The target is a DUF3297 family protein from Rhizobacter sp.

Target sequence: MNEAKQAPDMPDRLSVDPRSPHHDAAVFEHEIGIRLNGKERFDVEEYCISEGWVKVPAGRALDRKGQPLTIKLKGKVEAFYR

Starting binder sequence: QNLSREERLARSMYYPALYAYRMFVATGSRRVVEETKRYYRERMSPFAFRIFEREVERVFEENQ

Here is the predicted structure of the unmutated complex.
Amino acid sequence: MNEAKQAPDMPDRLSVDPRSPHHDAAVFEHEIGIRLNGKERFDVEEYCISEGWVKVPAGRALDRKGQPLTIKLKGKVEAFYR
Amino acid sequence: QNLSREERLARSMYYPALYAYRMFVATGSRRVVEETKRYYRERMSPFAFRIFEREVERVFEENQ
Repeated sequence: MNEAKQAPDMPDRLSVDPRSPHHDAAVFEHEIGIRLNGKERFDVEEYCISEGWVKVPAGRALDRKGQPLTIKLKGKVEAFYR
Repeated sequence: QNLSREERLARSMYYPALYAYRMFVATGSRRVVEETKRYYRERMSPFAFRIFEREVERVFEENQ
């Protein structure tokens, strides 16, 4: 049954990792966009609007928690459905 | 616009598909891919899930 007729409210924090408590599969059933300081990025792996950051890839190695390395970029974050 | 709903959905599925690929590159294991498929099969429509599976195959093929 198709349950994704309406996009959910865009979350304050979202992760691409399905094991993260901040992952929401329903969001990814819709075309999304993410901006940092007004410039759209296409490599964001996690964001938080209220804290003002995005995480983007920073290499192919793992961090101590077993996830690919990222770098946190601070700024004004906007997330939207297209 | 010539983009179908199918194509728009594939663009969104790129995000989790690319993450799964990055986990594969870093670990040598398809565990995250399989866990994500299992997770999405229970939560997405069959149509959306099939698009996710196809996007995963595309990302893996294009990056090898």

All structures and binding changes described here are computational predictions, and none has been checked by experiment.

## Met13 to Tyr

Met13, in the binder's first helix, only grazes target Phe28. Predicted affinity after mutating it to Tyr is reduced. The mutant cannot be placed reliably on the target, so contacts offer no explanation, and the starting design remains the template.

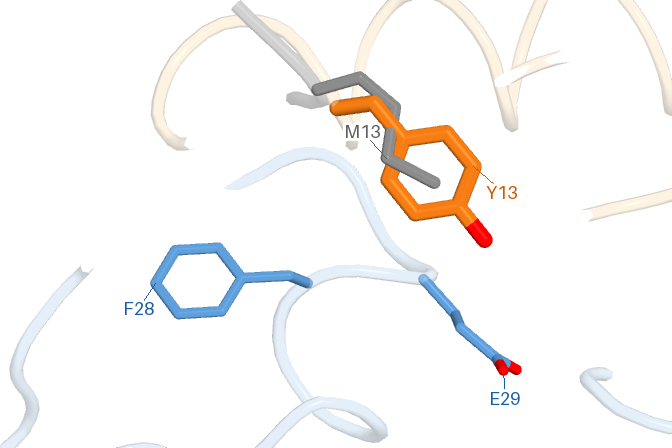
Met13 to Tyr near target Phe28 and Glu29, with the old side chain in gray, the new one in orange and target residues in blue. Each close-up shows one of several predicted models, with close polar atoms joined by dashes; the discussion ignores those that don't recur across predictions.

## Arg8 to Asn

Binder Arg8, early in helix 1, forms a salt bridge with target Glu31. Mutating it to Asn leaves a weaker predicted binder. No dependable binding mode emerges, possibly because the short, neutral amide cannot replace the charge pair.

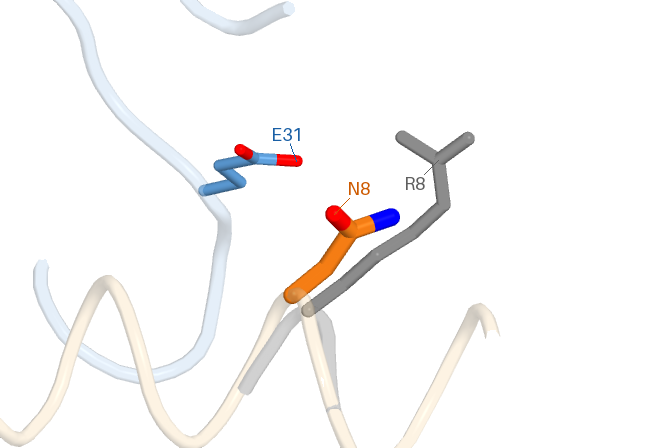
Arg8 to Asn, overlaid on the template's pose beside target Glu31.

## Tyr19 to Arg

Tyr19 in binder helix 1 lies against target Val16, Asp17 and Pro68 and hydrogen bonds to Asp17. In silico, Tyr19 to Arg should lower affinity. The mutant's placement is uncertain. Arg could in principle pair with the aspartate, but probably lacks the flat surface this site favors.

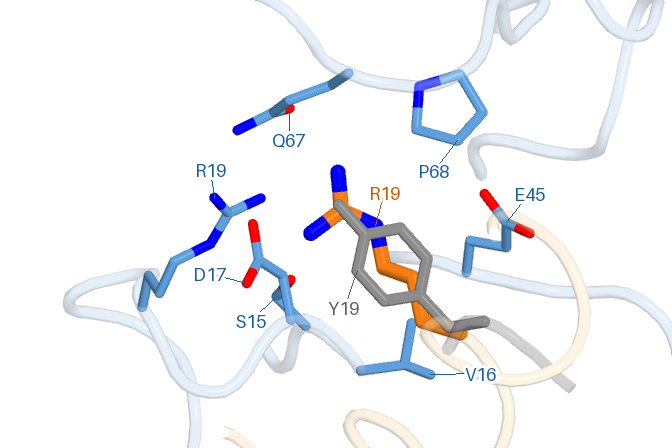
Tyr19 to Arg, overlaid on the template's pose near target Val16, Asp17, Glu45 and Pro68.

## Pro16 to Lys

Binder Pro16, in helix 1, rests on target Phe28. Once Lys is introduced, the modelled interaction weakens sharply. No convincing complex forms, and a likely reason is the cost of burying a charge against a nonpolar patch.

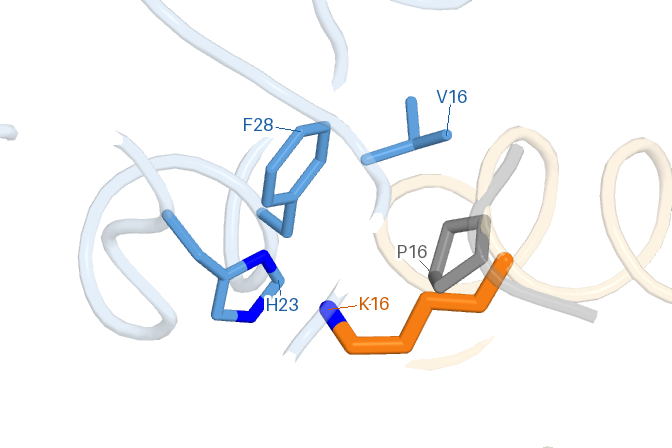
Pro16 to Lys beside target Val16, His23 and Phe28.

## Tyr15 to Arg

Tyr15 in binder helix 1 contacts target Phe28, Ile32 and Phe42. The computed effect of Tyr15 to Arg on binding is positive, and this mutant becomes the template.

Arg15 lies along target Ile34 and Phe42 and hydrogen bonds to the backbone of target Arg41 and Val44, while binder Ser12 gains contact with target Glu31. Arg may suit the site because its long stem keeps some nonpolar contact while its tip donates hydrogen bonds to backbone carbonyls.

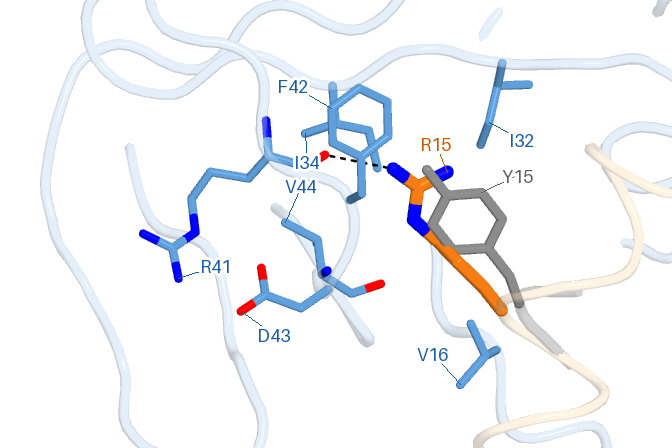
Tyr15 to Arg among target Ile32, Ile34, Arg41, Phe42 and Val44.

## Tyr40 to Lys

Tyr40 in binder helix 2 sits against target His23 and Ala25, with a hydrogen bond to the histidine. Expected affinity after Tyr40 to Lys is greatly reduced. The mutant has no well-defined position on the target, suggesting that a flexible, charged chain cannot stand in for the ring and its hydroxyl.

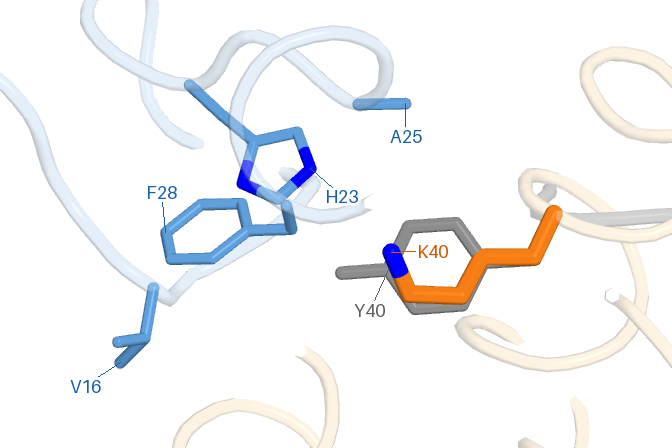
Tyr40 to Lys, overlaid on the template's pose near target His23, Ala25 and Phe28.

## Tyr14 to Val

Binder Tyr14, in helix 1, makes only glancing contact with target Phe42. Tyr14 to Val leaves a much weaker predicted binder, with no reliable docking. So light a contact does not explain the loss. The ring may support the binder's own fold, or the branched Val may sit poorly in the helix.

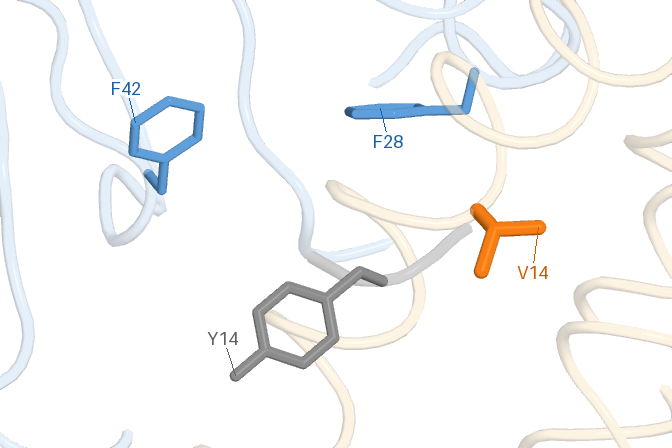
Tyr14 to Val, overlaid on the template's pose beside target Phe28 and Phe42.

## Leu9 to Arg

Leu9 in binder helix 1 leans on target Glu29. In silico, Leu9 to Arg should lower affinity substantially. Arg9 forms no salt bridge with that glutamate and merely brushes target Glu3 and Ala4. Binder Tyr19 gains contact with target Pro18, but binder Thr27 and Thr36 lose their contacts with target Leu62 and Pro18, respectively. The leucine probably helps seat the helix.

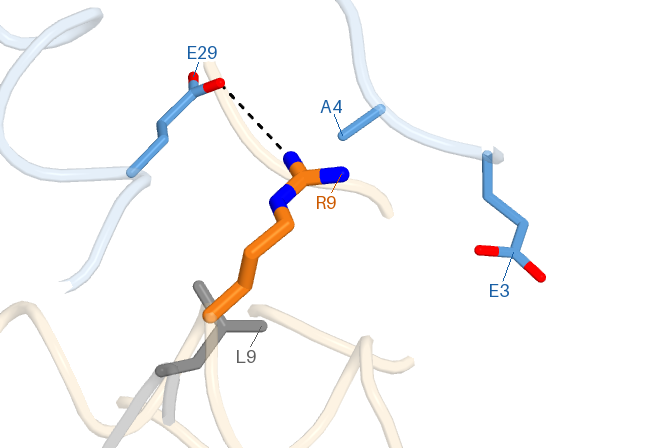
Leu9 to Arg near target Glu3, Ala4 and Glu29.

## Thr36 to Gln

Thr36 in binder helix 2 rests against target Pro18. Once Gln is introduced, the predicted interaction strengthens, and the mutation joins Arg15 in the template. Gln36 only skims that proline and adds no new contact, so the reason for the gain is unclear.

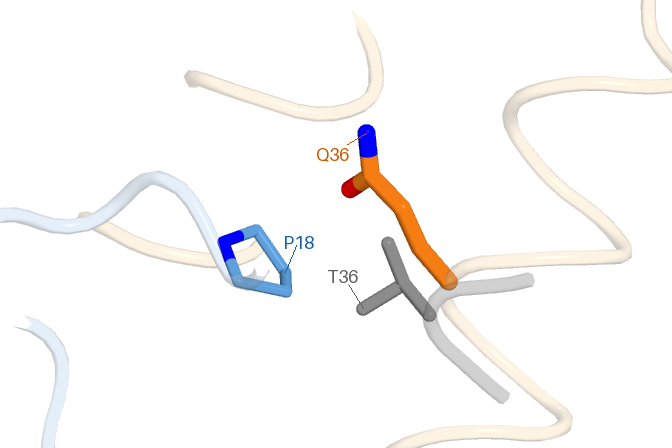
Thr36 to Gln beside target Pro18.

## Tyr19 to Ala

Binder Tyr19 now touches target Val16, Asp17, Pro18 and Pro68 and keeps its hydrogen bond to Asp17. The modelled effect of Tyr19 to Ala on binding is strongly negative, and no trustworthy complex results. Taken with the Arg mutant, this suggests that the site needs the ring, the hydroxyl or both.

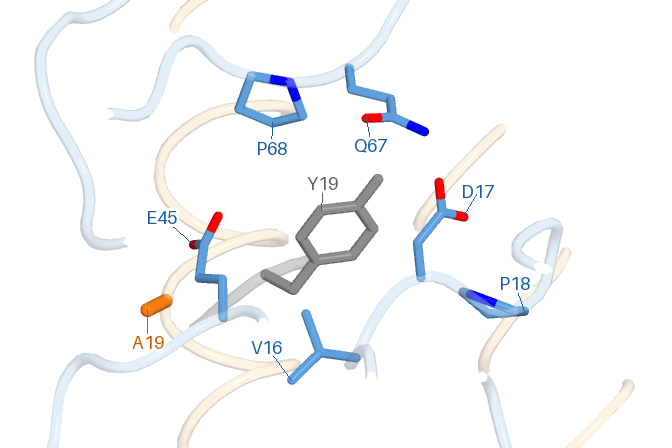
Tyr19 to Ala, overlaid on the template's pose near target Val16, Asp17, Pro18 and Pro68.

## Met23 to Gln

Met23, late in binder helix 1, lies against target Pro68. Computed affinity after Met23 to Gln is much reduced. Gln23 keeps that contact, but others shift. Binder Tyr19 trades target Pro68 for Glu45, binder Ala26 trades target Ala61 for Pro68, and binder Ser12 loses target Glu31. The polar side chain may change how the helix sits in this template.

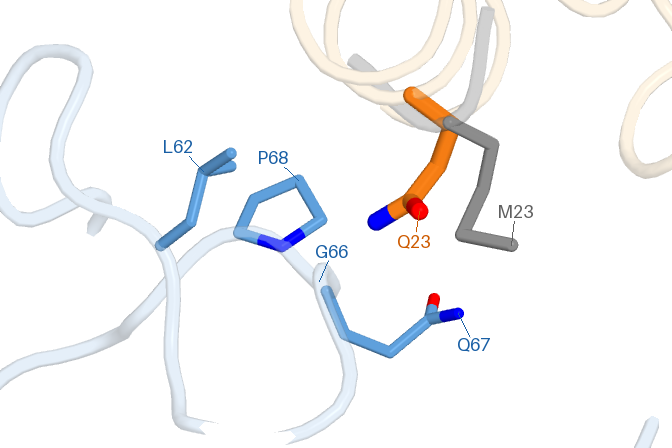
Met23 to Gln near target Leu62, Gln67 and Pro68.

## Tyr40 to Phe and Ser45 to Thr

Binder Tyr40 contacts target His23 and Ala25, while Ser45, in the loop after binder helix 2, just reaches target Glu29. Mutating them to Phe and Thr leaves a far weaker predicted binder.

Phe40 keeps both partners and adds target Phe28, and Thr45 grazes target Lys5 and Glu29. In helix 1, Arg15 loses target Ile34, Val25 loses target Arg60, and Arg22 loses its hydrogen bond to the backbone of target Leu69. These losses may explain the result, but neither mutation can be singled out.

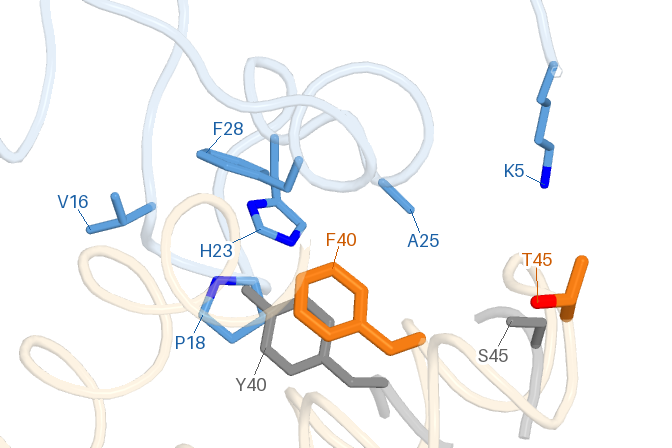
Tyr40 to Phe and Ser45 to Thr near target Lys5, His23, Ala25 and Phe28.

## Arg43 to His

Arg43, at the end of binder helix 2, lies against target Ala25. In silico, Arg43 to His should lower affinity markedly. His43 makes only faint contact with target Ala25 and Glu29, and binder Met44 takes up the alanine. Binder Tyr19 and Ala26 swap partners as in the Gln23 mutant, and binder Val25 loses target Arg60. The shorter His may lack the reach to hold this edge in place.

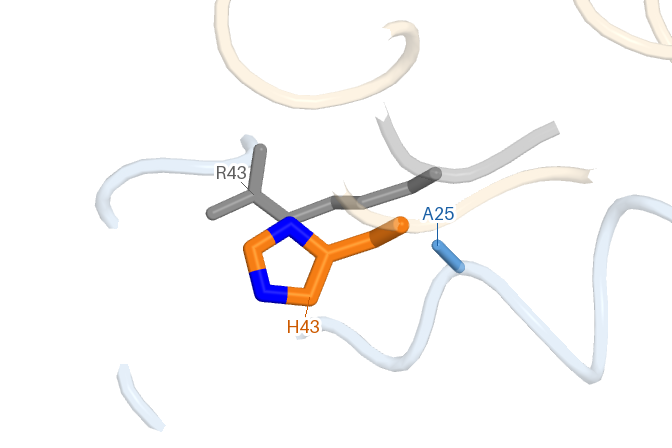
Arg43 to His beside target Ala25.

## Pro16 to Leu and Met23 to Gln

In binder helix 1, Pro16 touches target Phe28 and Met23 touches target Pro68. Once Leu16 and Gln23 are introduced, the modelled interaction strengthens, and both enter the template.

Leu16 spans target Val16 and Phe28, while Gln23 stays on target Pro68. Binder Arg15 trades target Ile34 for Val16, and binder Tyr19 gains target Glu45. Binder Ser12 gives up close contact with target His30 and Glu31 but hydrogen bonds to the His30 backbone. Since Gln23 alone is strongly unfavorable in the same template, Leu16 appears to drive the gain, perhaps by covering more nonpolar surface and removing a proline from the helix.

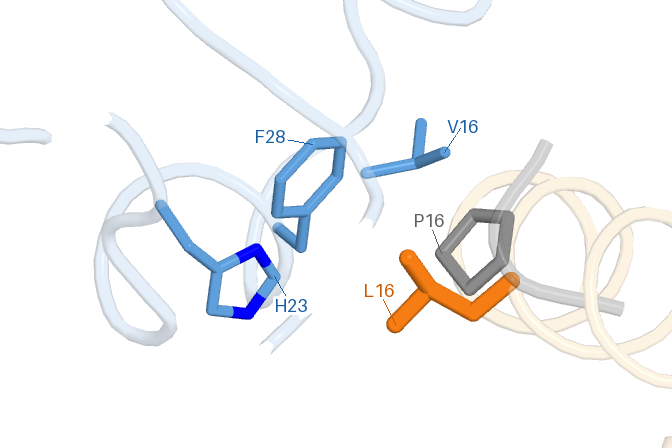
Pro16 to Leu beside target Val16, His23 and Phe28.

## Leu16 to Ser

Binder Leu16 covers target Val16 and Phe28. The predicted effect of Leu16 to Ser on binding is strongly negative, and the mutant finds no settled place on the target. Ser, like Lys, avoids proline yet fares badly, which points to hydrophobic contact as the main need here.

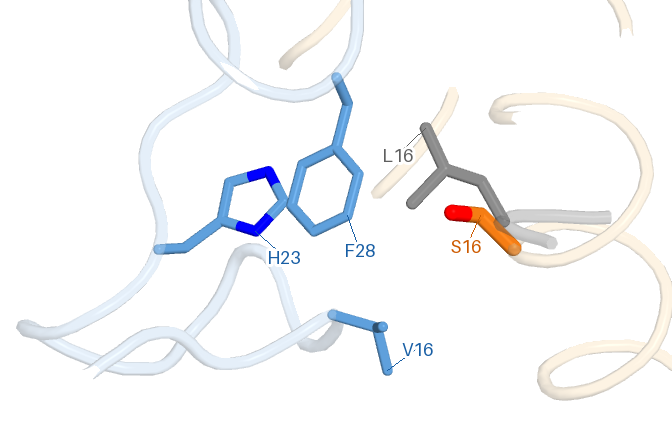
Leu16 to Ser, overlaid on the template's pose near target Val16, His23 and Phe28.

## Gln36 to Thr

In the current template, binder Gln36 rests against target Pro18, and mutating it to Thr restores the starting residue. Predicted affinity after this reversal is improved, and Thr36 is kept.

Thr36 now only brushes the proline. Binder Arg15 gains a hydrogen bond to the backbone of target Val44, binder Tyr19 contacts target Pro68, and binder Gln23 hydrogen bonds to target Gln67. Both mutations at position 36 favor the residue with the lighter proline contact, so the better choice may depend on how the rest of the binder sits.

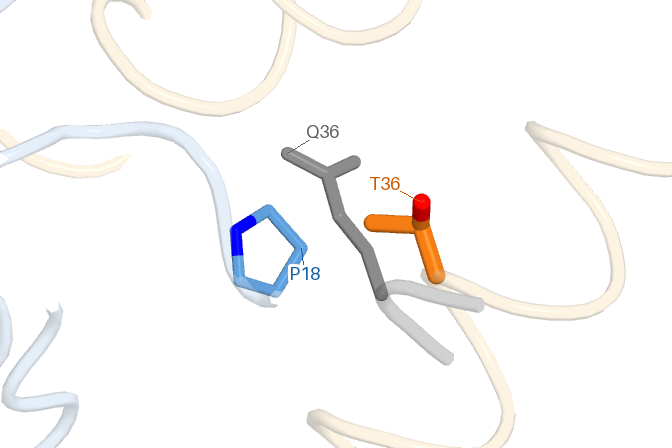
Gln36 to Thr beside target Pro18.

## What the target favors

The best design carries Tyr15 to Arg, Pro16 to Leu and Met23 to Gln. Its interface is modelled with confidence, and it is predicted to bind far better than the starting design.

Final binder sequence: QNLSREERLARSMYRLALYAYRQFVATGSRRVVEETKRYYRERMSPFAFRIFEREVERVFEENQ

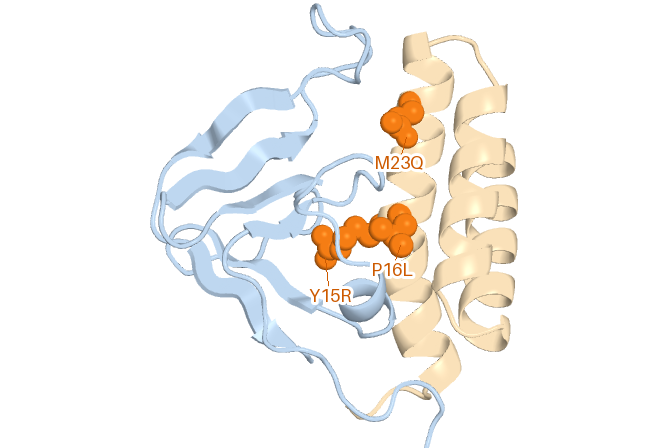
The final complex, with the target in pale blue, the binder in pale orange and side chains that differ from the start as orange spheres.

The predictions favor an interface carried mainly by binder helix 1. Position 15 suits an Arg that reaches the target backbone, position 16 a hydrophobic side chain over target Val16 and Phe28, and position 19 a Tyr that hydrogen bonds to target Asp17. Binder Arg5, Arg11 and Arg22, never mutated here, form salt bridges with target Glu3, Glu31 and Glu45, respectively. From helix 2, Tyr39 and Tyr40 lie against target His23.

The predictions disfavor Lys or Ser at binder position 16, and Arg, Ala or Lys where tried in place of Tyr19 or Tyr40. They also favor keeping binder Arg8, Leu9, Met13, Tyr14 and Arg43, even where contacts look modest. Binder positions 23 and 36 depend on context: Gln23 is accepted only alongside Leu16, and the preference at 36 reverses once that pair is present.